Engineer: The target is the guanylate kinase-like domain of human 55 kDa erythrocyte membrane protein.

Target sequence: RKTLVLIGASGVGRSHIKNALLSQNPEKFVYPVPYTTRPPRKSEEDGKEYHFISTEEMTRNISANEFLEFGSYQGNMFGTKFETVHQIHKQNKIAILDIEPQTLKIVRTAELSPFIVFIAPTDQGTQTEALQQLQKDSEAIRSQYAHYFDLSLVNNGVDETLKKLQEAFD

Starting minibinder: MKSSFELMLEKQYEASKRGGKVDRVFYFFGDAEDNTLTISIYTKDIRLFEQLEGEKDDVSRRFIAWLEAQ

Here is the predicted structure of the unmutated complex.
Amino acid sequence: RKTLVLIGASGVGRSHIKNALLSQNPEKFVYPVPYTTRPPRKSEEDGKEYHFISTEEMTRNISANEFLEFGSYQGNMFGTKFETVHQIHKQNKIAILDIEPQTLKIVRTAELSPFIVFIAPTDQGTQTEALQQLQKDSEAIRSQYAHYFDLSLVNNGVDETLKKLQEAFD
Amino acid sequence: MKSSFELMLEKQYEASKRGGKVDRVFYFFGDAEDNTLTISIYTKDIRLFEQLEGEKDDVSRRFIAWLEAQ
Repeated sequence: RKTLVLIGASGVGRSHIKNALLSQNPEKFVYPVPYTTRPPRKSEEDGKEYHFISTEEMTRNISANEFLEFGSYQGNMFGTKFETVHQIHKQNKIAILDIEPQTLKIVRTAELSPFIVFIAPTDQGTQTEALQQLQKDSEAIRSQYAHYFDLSLVNNGVDETLKKLQEAFD
Repeated sequence: MKSSFELMLEKQYEASKRGGKVDRVFYFFGDAEDNTLTISIYTKDIRLFEQLEGEKDDVSRRFIAWLEAQ
């Protein structure tokens, strides 16, 4: 198990869980630095937040099948390369991926040694329209992709969820 | 000289500059053997709006046509 893969509907808390794992276990978990064609902001440094590359280079890398996952947002492209994940593995560390469910087929076939965790929304909150929609989005993912999941968790709080994740990895 | 896929990426980039309801697009290749492409198109409310799947060149041409119809 060399790669922790987090799957869940937008708004379920994946980013919070990812960031908490990284901050509490910096010697164990690494987030693969993604690539982007967006110019760096003044506070950003190449190789830290992103690998900042030209659109021409991004297109070449896409055509060479170097990306595990890629997309576009606000006129710029973003993606995660297989090589970045392999470099984390060479350091005997665990890569954390917070990817789209459609990428799961590639993750299974690309020799990444994945442990795939589905994160579901809380079942203990006030039933607002937002929570009901999140639950519907979450169920749509679960119904289509459950056969990939190694573990399913309900996010009733970041600390509880982290504890369960660490127990499953140990 | 440009493939349908390369042309599609250019058309998507141009469309993103004009704005509209499309917020982000994800691209998923199948394994090496099936030459498939899946494109997932999301709106600004982060909901899946449309998904195209099939042979890479065919999906690319379909997405170009979809963009031009918007």

Analyst: All structures and binding outcomes here are predicted, not measured.

Engineer: What do p.Tyr13Leu and p.Phe29Val do to the binder?

Analyst: Predicted binding is unchanged. In the first helix, position 13 trades target Gly75 for Met77, while position 29, in the first strand, still rests against target Phe70.

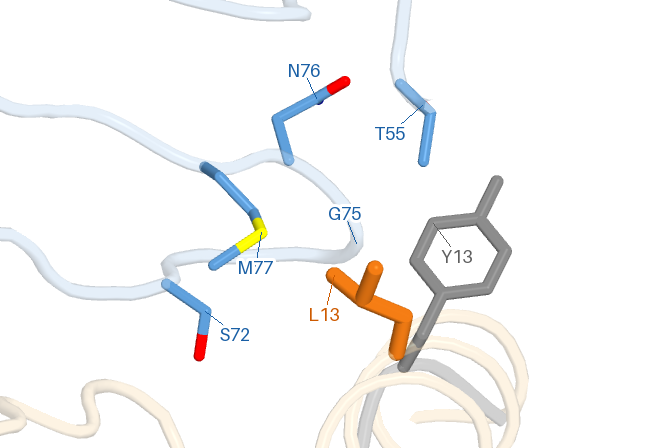
p.Tyr13Leu near target Gly75 and Met77, with the old side chain gray, the new orange and target residues blue. These views use one predicted model apiece and draw its polar contacts as dashes; a bond that most other predictions lack is treated as absent in the text.

Engineer: What about p.Tyr27Val with p.Ser40Gln?

Analyst: They reduce predicted binding. Val27 keeps the backbone hydrogen bond to target Phe70 but loses tyrosine's packing against Gly71. In the second strand, Gln40 loses serine's hydrogen bond to target Gln102. Either loss could matter.

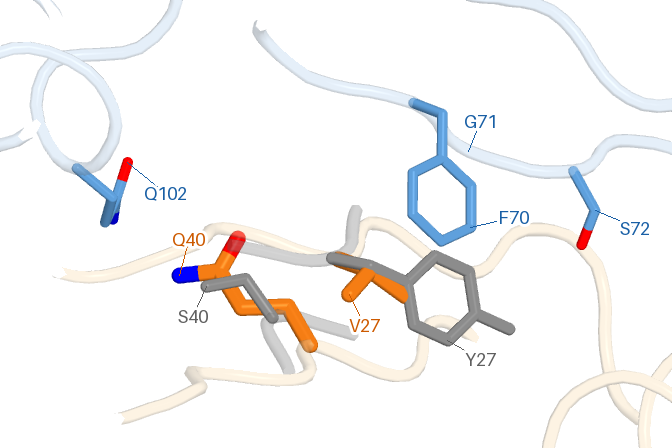
p.Tyr27Val and p.Ser40Gln with target Phe70, Gly71 and Gln102.

Engineer: And p.Gln12Ile?

Analyst: Predicted binding is reduced. The helix's Gln12 hydrogen-bonds to target Ser72, which nonpolar isoleucine cannot do, probably explaining the cost.

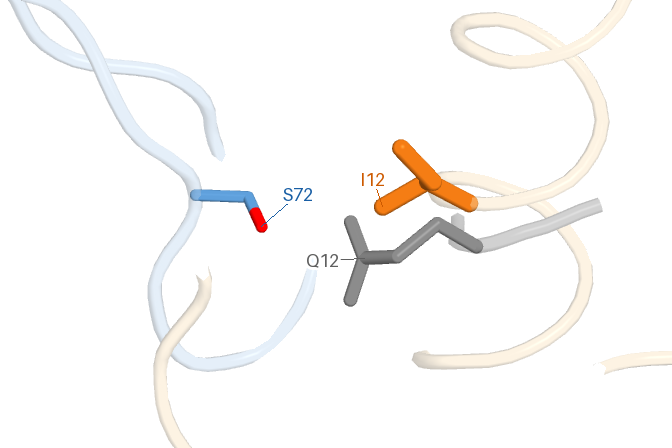
p.Gln12Ile beside target Ser72.

Engineer: How do p.Tyr13Phe and p.Asp23Gly fare?

Analyst: They leave predicted binding unchanged. Phe13 keeps target Gly75 and adds Thr55, while loop residue Gly23, lacking a side chain, gives up packing against target Tyr73.

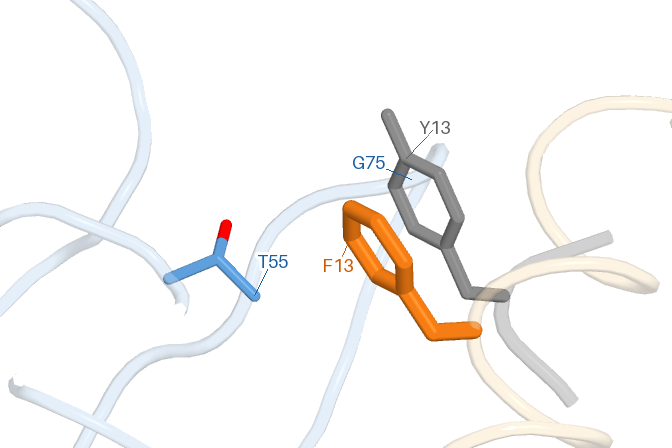
p.Tyr13Phe with target Thr55 and Gly75.

Engineer: What about p.Tyr27Asn with p.Arg47Asn?

Analyst: Predicted binding is reduced. Like valine, Asn27 holds target Phe70 but loses Gly71. In a binder loop, neutral Asn47 loses arginine's contact with target Gln133 and its salt bridge to Asp137.

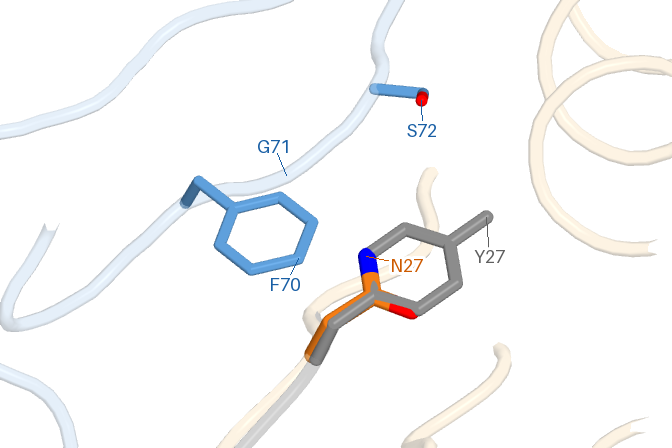
p.Tyr27Asn near target Phe70 and Gly71.

Engineer: And p.Tyr27Arg with p.Arg47Asp?

Analyst: Predicted binding is unchanged, although Arg27 loses the backbone bond to target Phe70 and Asp47 has no stable partner. New backbone bonds from binder Ser16 to target Gln74 and Gly75 may compensate.

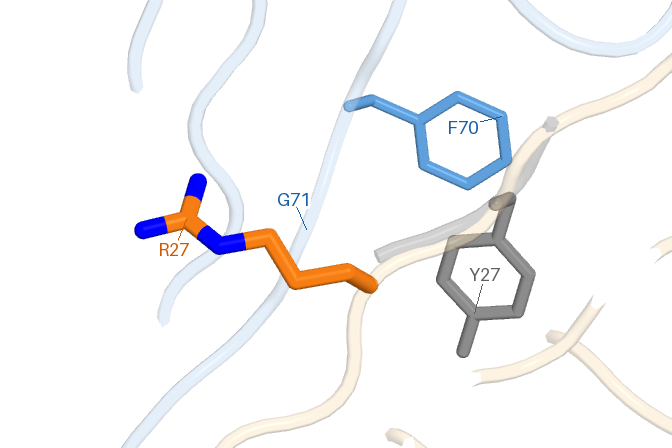
p.Tyr27Arg by target Phe70 and Gly71, with the old binder overlaid on the new pose.

Engineer: What comes of p.Ser16Tyr and p.Phe26Lys?

Analyst: This trial leaves predicted binding unchanged. Tyr16 lies against target Gln74 and Gly75, and Lys26 adds a salt bridge to target Glu100. Losses elsewhere, including binder Asp34's bridge to target Lys105, may offset these gains.

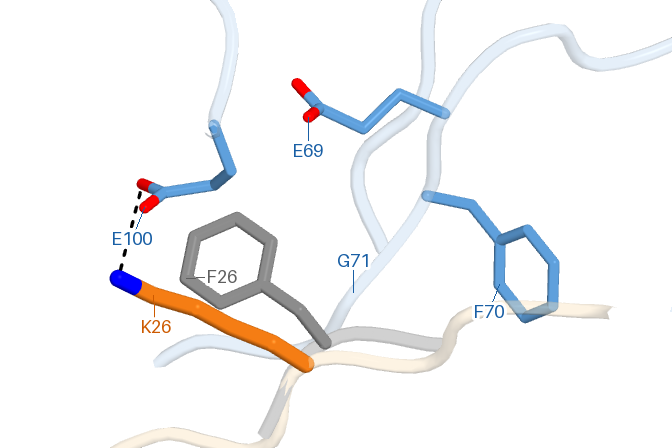
p.Phe26Lys with target Glu69 and Glu100.

Engineer: What about p.Tyr13Leu alone?

Analyst: Predicted binding is improved, and this becomes the working design. Where tyrosine meets only target Gly75, leucine also reaches Asn76 and Met77, suggesting that its branched hydrophobic shape fits this turn better. Val29 apparently cancels that benefit in the first trial.

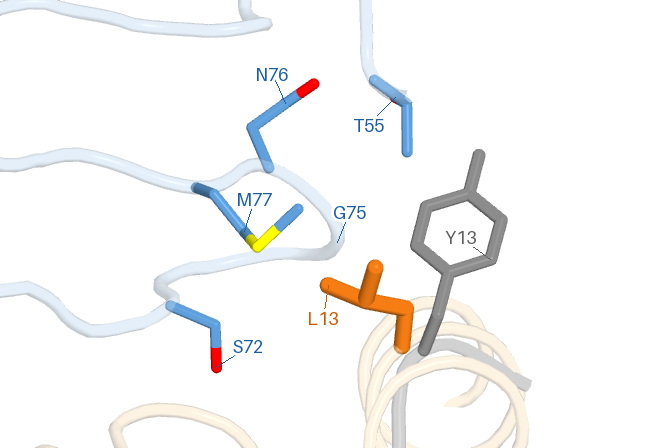
p.Tyr13Leu with target Gly75, Asn76 and Met77.

Engineer: And adding p.Arg18Pro with p.Tyr27Arg?

Analyst: The pair improves predicted binding, and both mutations carry forward. Loop residue Pro18 meets target Gln74, where arginine has no lasting contact. Position 27 leaves target Phe70 for a salt bridge with Glu100, suggesting that the binder's strand changes register. Neither mutation can be credited alone.

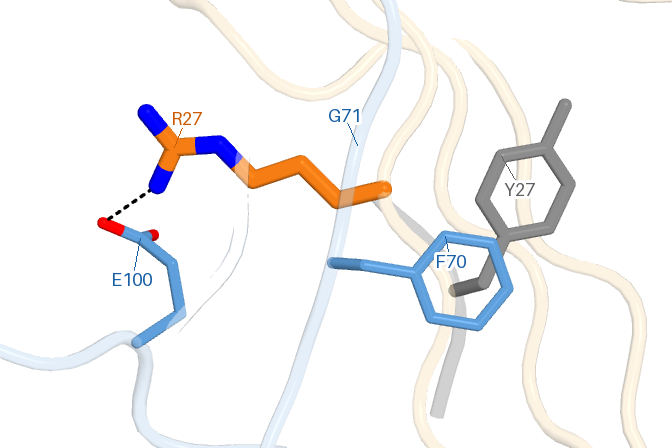
p.Tyr27Arg with target Phe70, Gly71 and Glu100.

Engineer: How about p.Leu9Thr and p.Gln12His?

Analyst: Predicted binding is greatly reduced. Smaller, more polar Thr9 loses the helix's hydrophobic contact through leucine with target Ile62 and Phe70. His12 still hydrogen-bonds to target Ser72, so position 9 is the likelier cause, though it is not isolated.

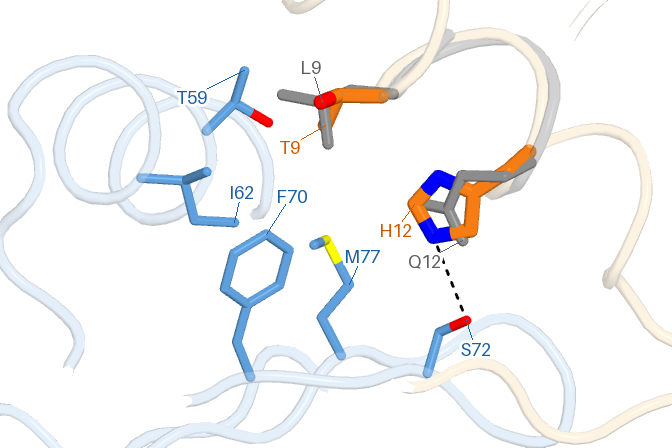
p.Leu9Thr and p.Gln12His with target Ile62, Phe70 and Ser72.

Engineer: What do p.Phe5Leu and p.Ser16Leu do?

Analyst: They reduce predicted binding. Helix position 5 moves from target Ile62 to Ser63. Leu16 keeps a backbone bond to target Gly75, but loses serine's hydroxyl bond there and the backbone bond to Gln74.

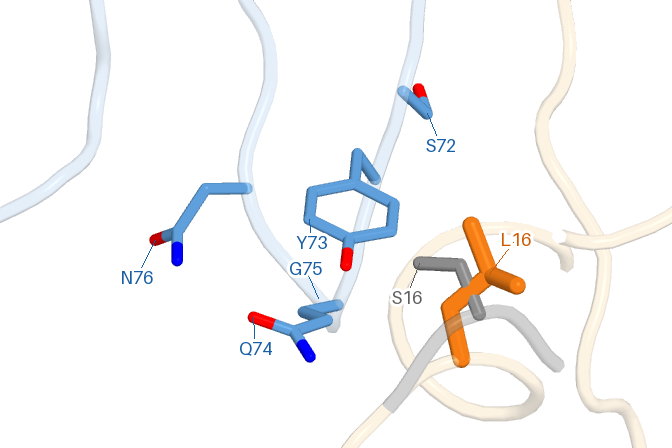
p.Ser16Leu near target Ser72, Gln74 and Gly75.

Engineer: And p.Gln12Leu with p.Tyr42His?

Analyst: Predicted binding is reduced. Leu12 touches target Ser72 without glutamine's hydrogen bond. In the second strand, shorter His42 loses tyrosine's hydrogen bonds to target Glu100 and Gln102.

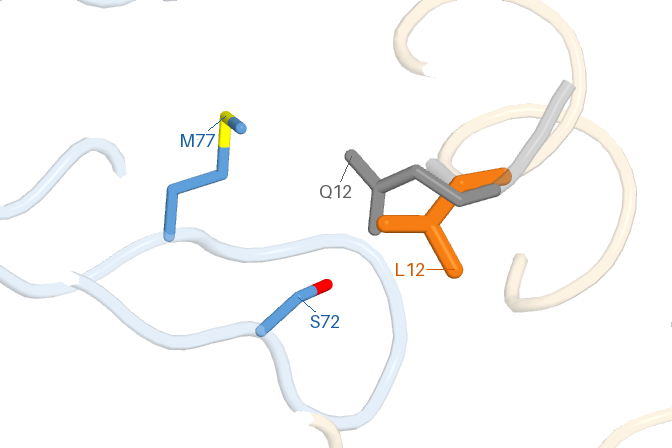
p.Gln12Leu beside target Ser72 and Met77.

Engineer: What about p.Phe29Val with p.Gly30Val?

Analyst: Predicted binding is improved, and both join the working design. Val29 keeps target Gln102 and Thr103, trading the acidic Glu69 and Glu100 for hydrophobic Ile106. Val30, like glycine, only grazes the target. Position 29 now faces a different surface than in the first trial, which may suit valine, though Val30 could also contribute.

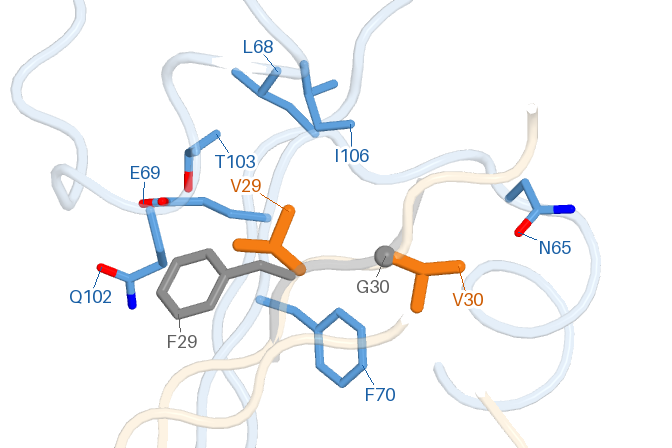
p.Phe29Val and p.Gly30Val with target Gln102, Thr103 and Ile106.

Engineer: How do p.Val25Tyr and p.Phe26Gln fare?

Analyst: They leave predicted binding unchanged. Tyr25 still leans on target Tyr73. Gln26 loses packing against target Ser72 but keeps the backbone bond, which needs no aromatic ring.

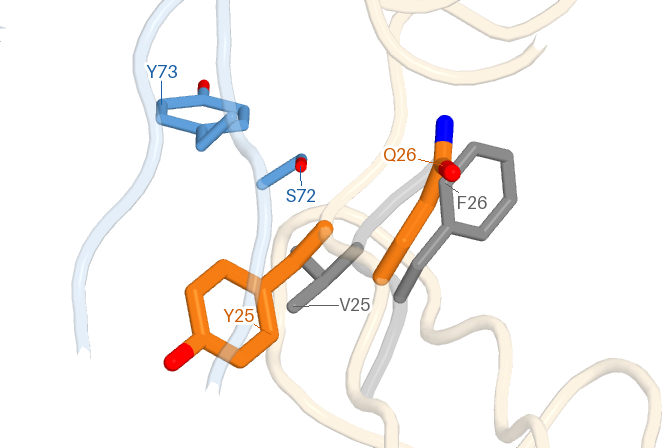
p.Val25Tyr and p.Phe26Gln with target Ser72 and Tyr73.

Engineer: And p.Asp23Leu with p.Val29Ala?

Analyst: Predicted binding is unchanged. Position 23 has little contact to lose, but Ala29 gives up valine's packing against target Gln102, Thr103 and Ile106. The contacts don't clearly explain this tolerance.

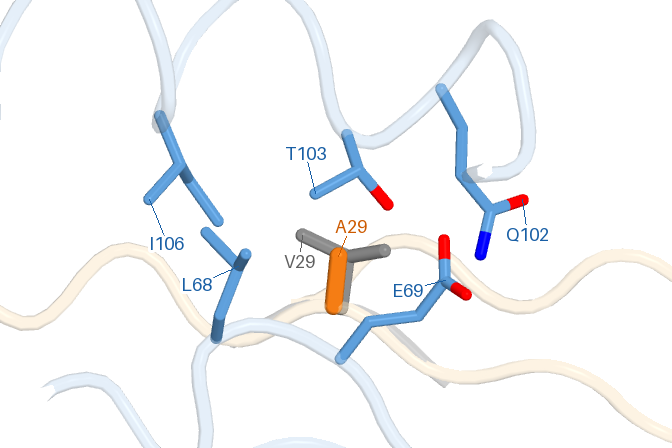
p.Val29Ala near target Gln102, Thr103 and Ile106.

Engineer: What comes of p.Ser16Arg and p.Arg47Asp?

Analyst: Together they sharply reduce predicted binding. Long Arg16 swaps serine's bonds to target Gly75 for contacts with Ser72 and Tyr73, while binder Leu13 and Pro18 lose contacts around that turn. Asp47 lets go of target Gln133. Disruption at the turn is a plausible cause.

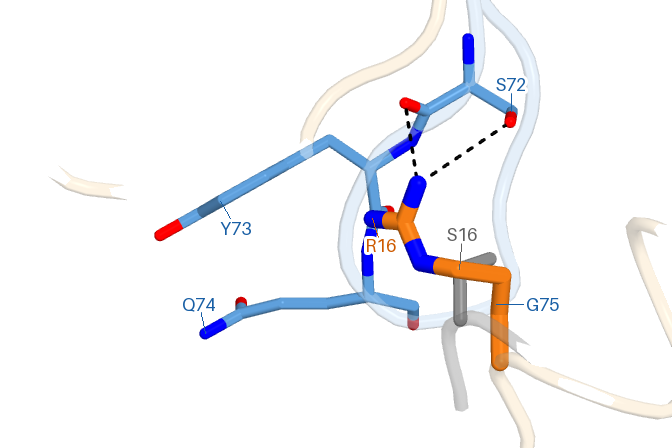
p.Ser16Arg with target Ser72, Tyr73 and Gly75.

Engineer: How about p.Phe28Val with p.Ser40Arg?

Analyst: Predicted binding is greatly reduced. Val28 keeps the backbone bond to target Phe70 but no longer covers Gly71, where the absent side chain leaves room for a flat ring. Arg40 retains a hydrogen bond to target Gln102 and gains a salt bridge to Glu100, yet either mutation could be responsible.

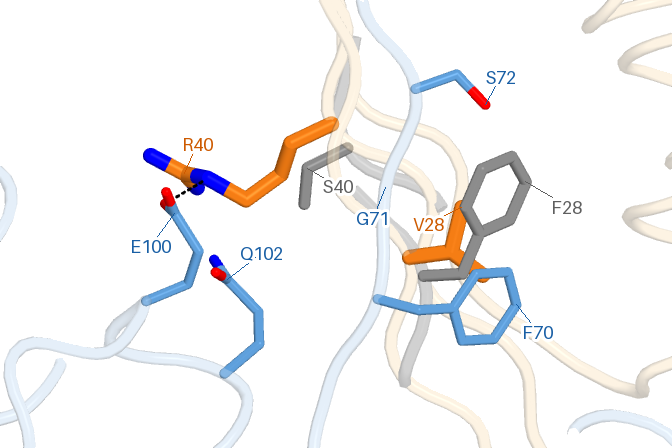
p.Phe28Val and p.Ser40Arg with target Phe70, Gly71, Glu100 and Gln102.

Engineer: And p.Arg27Val with p.Arg47Lys?

Analyst: They reduce predicted binding by a large margin, and the pose shifts. Position 27 leaves target Glu100 to pair with Phe70's backbone, while binder Phe26 loses its bond to target Ser72, suggesting a return to the starting register. Lys47 also loses target Gln133.

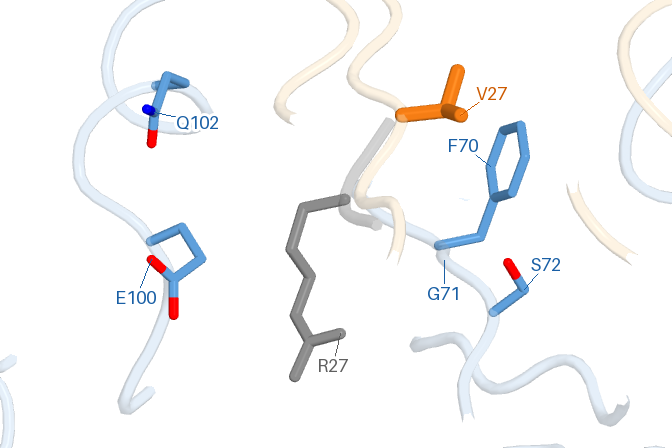
p.Arg27Val with target Phe70, Ser72 and Glu100.

Engineer: Which design ranks best overall?

Analyst: The one carrying p.Tyr13Leu, p.Arg18Pro, p.Tyr27Arg, p.Phe29Val and p.Gly30Val. Its predicted binding is greatly improved over the start, and its interface is modelled with confidence.

Final sequence: MKSSFELMLEKQLEASKPGGKVDRVFRFVVDAEDNTLTISIYTKDIRLFEQLEGEKDDVSRRFIAWLEAQ

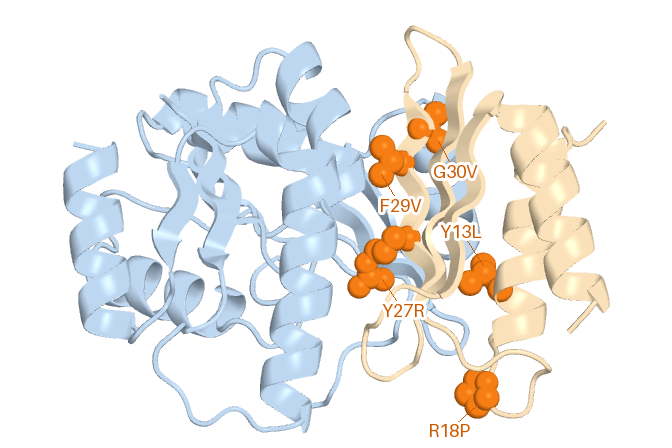
The final complex, with the target pale blue, the binder pale orange and side chains differing from the start as orange spheres.

Engineer: What does this target want from a binder?

Analyst: The predictions favor a strand paired with the target's own, with binder positions 26 and 28 bonding to the backbones of target Ser72 and Phe70. The favored arrangement has an aromatic ring over target Gly71 and binder Arg27 facing target Glu100.

On the binder's helix, they favor hydrophobic leucines at 9 and 13, against target Phe70 and Met77, a hydrogen-bonding glutamine at 12, and a small serine at 16, with Pro18 in the following loop. Binder Ser40 and Tyr42 supply hydroxyls to target Gln102 and Glu100. Binder positions 23, 25, 26 and 29 tolerate the substitutions tried.

The predictions disfavor aliphatic residues at binder position 12. Less certainly, because those mutations come in pairs, they also disfavor shrinking Leu9, Arg27, Phe28 or Tyr42, putting leucine or arginine at 16, or enlarging Ser40.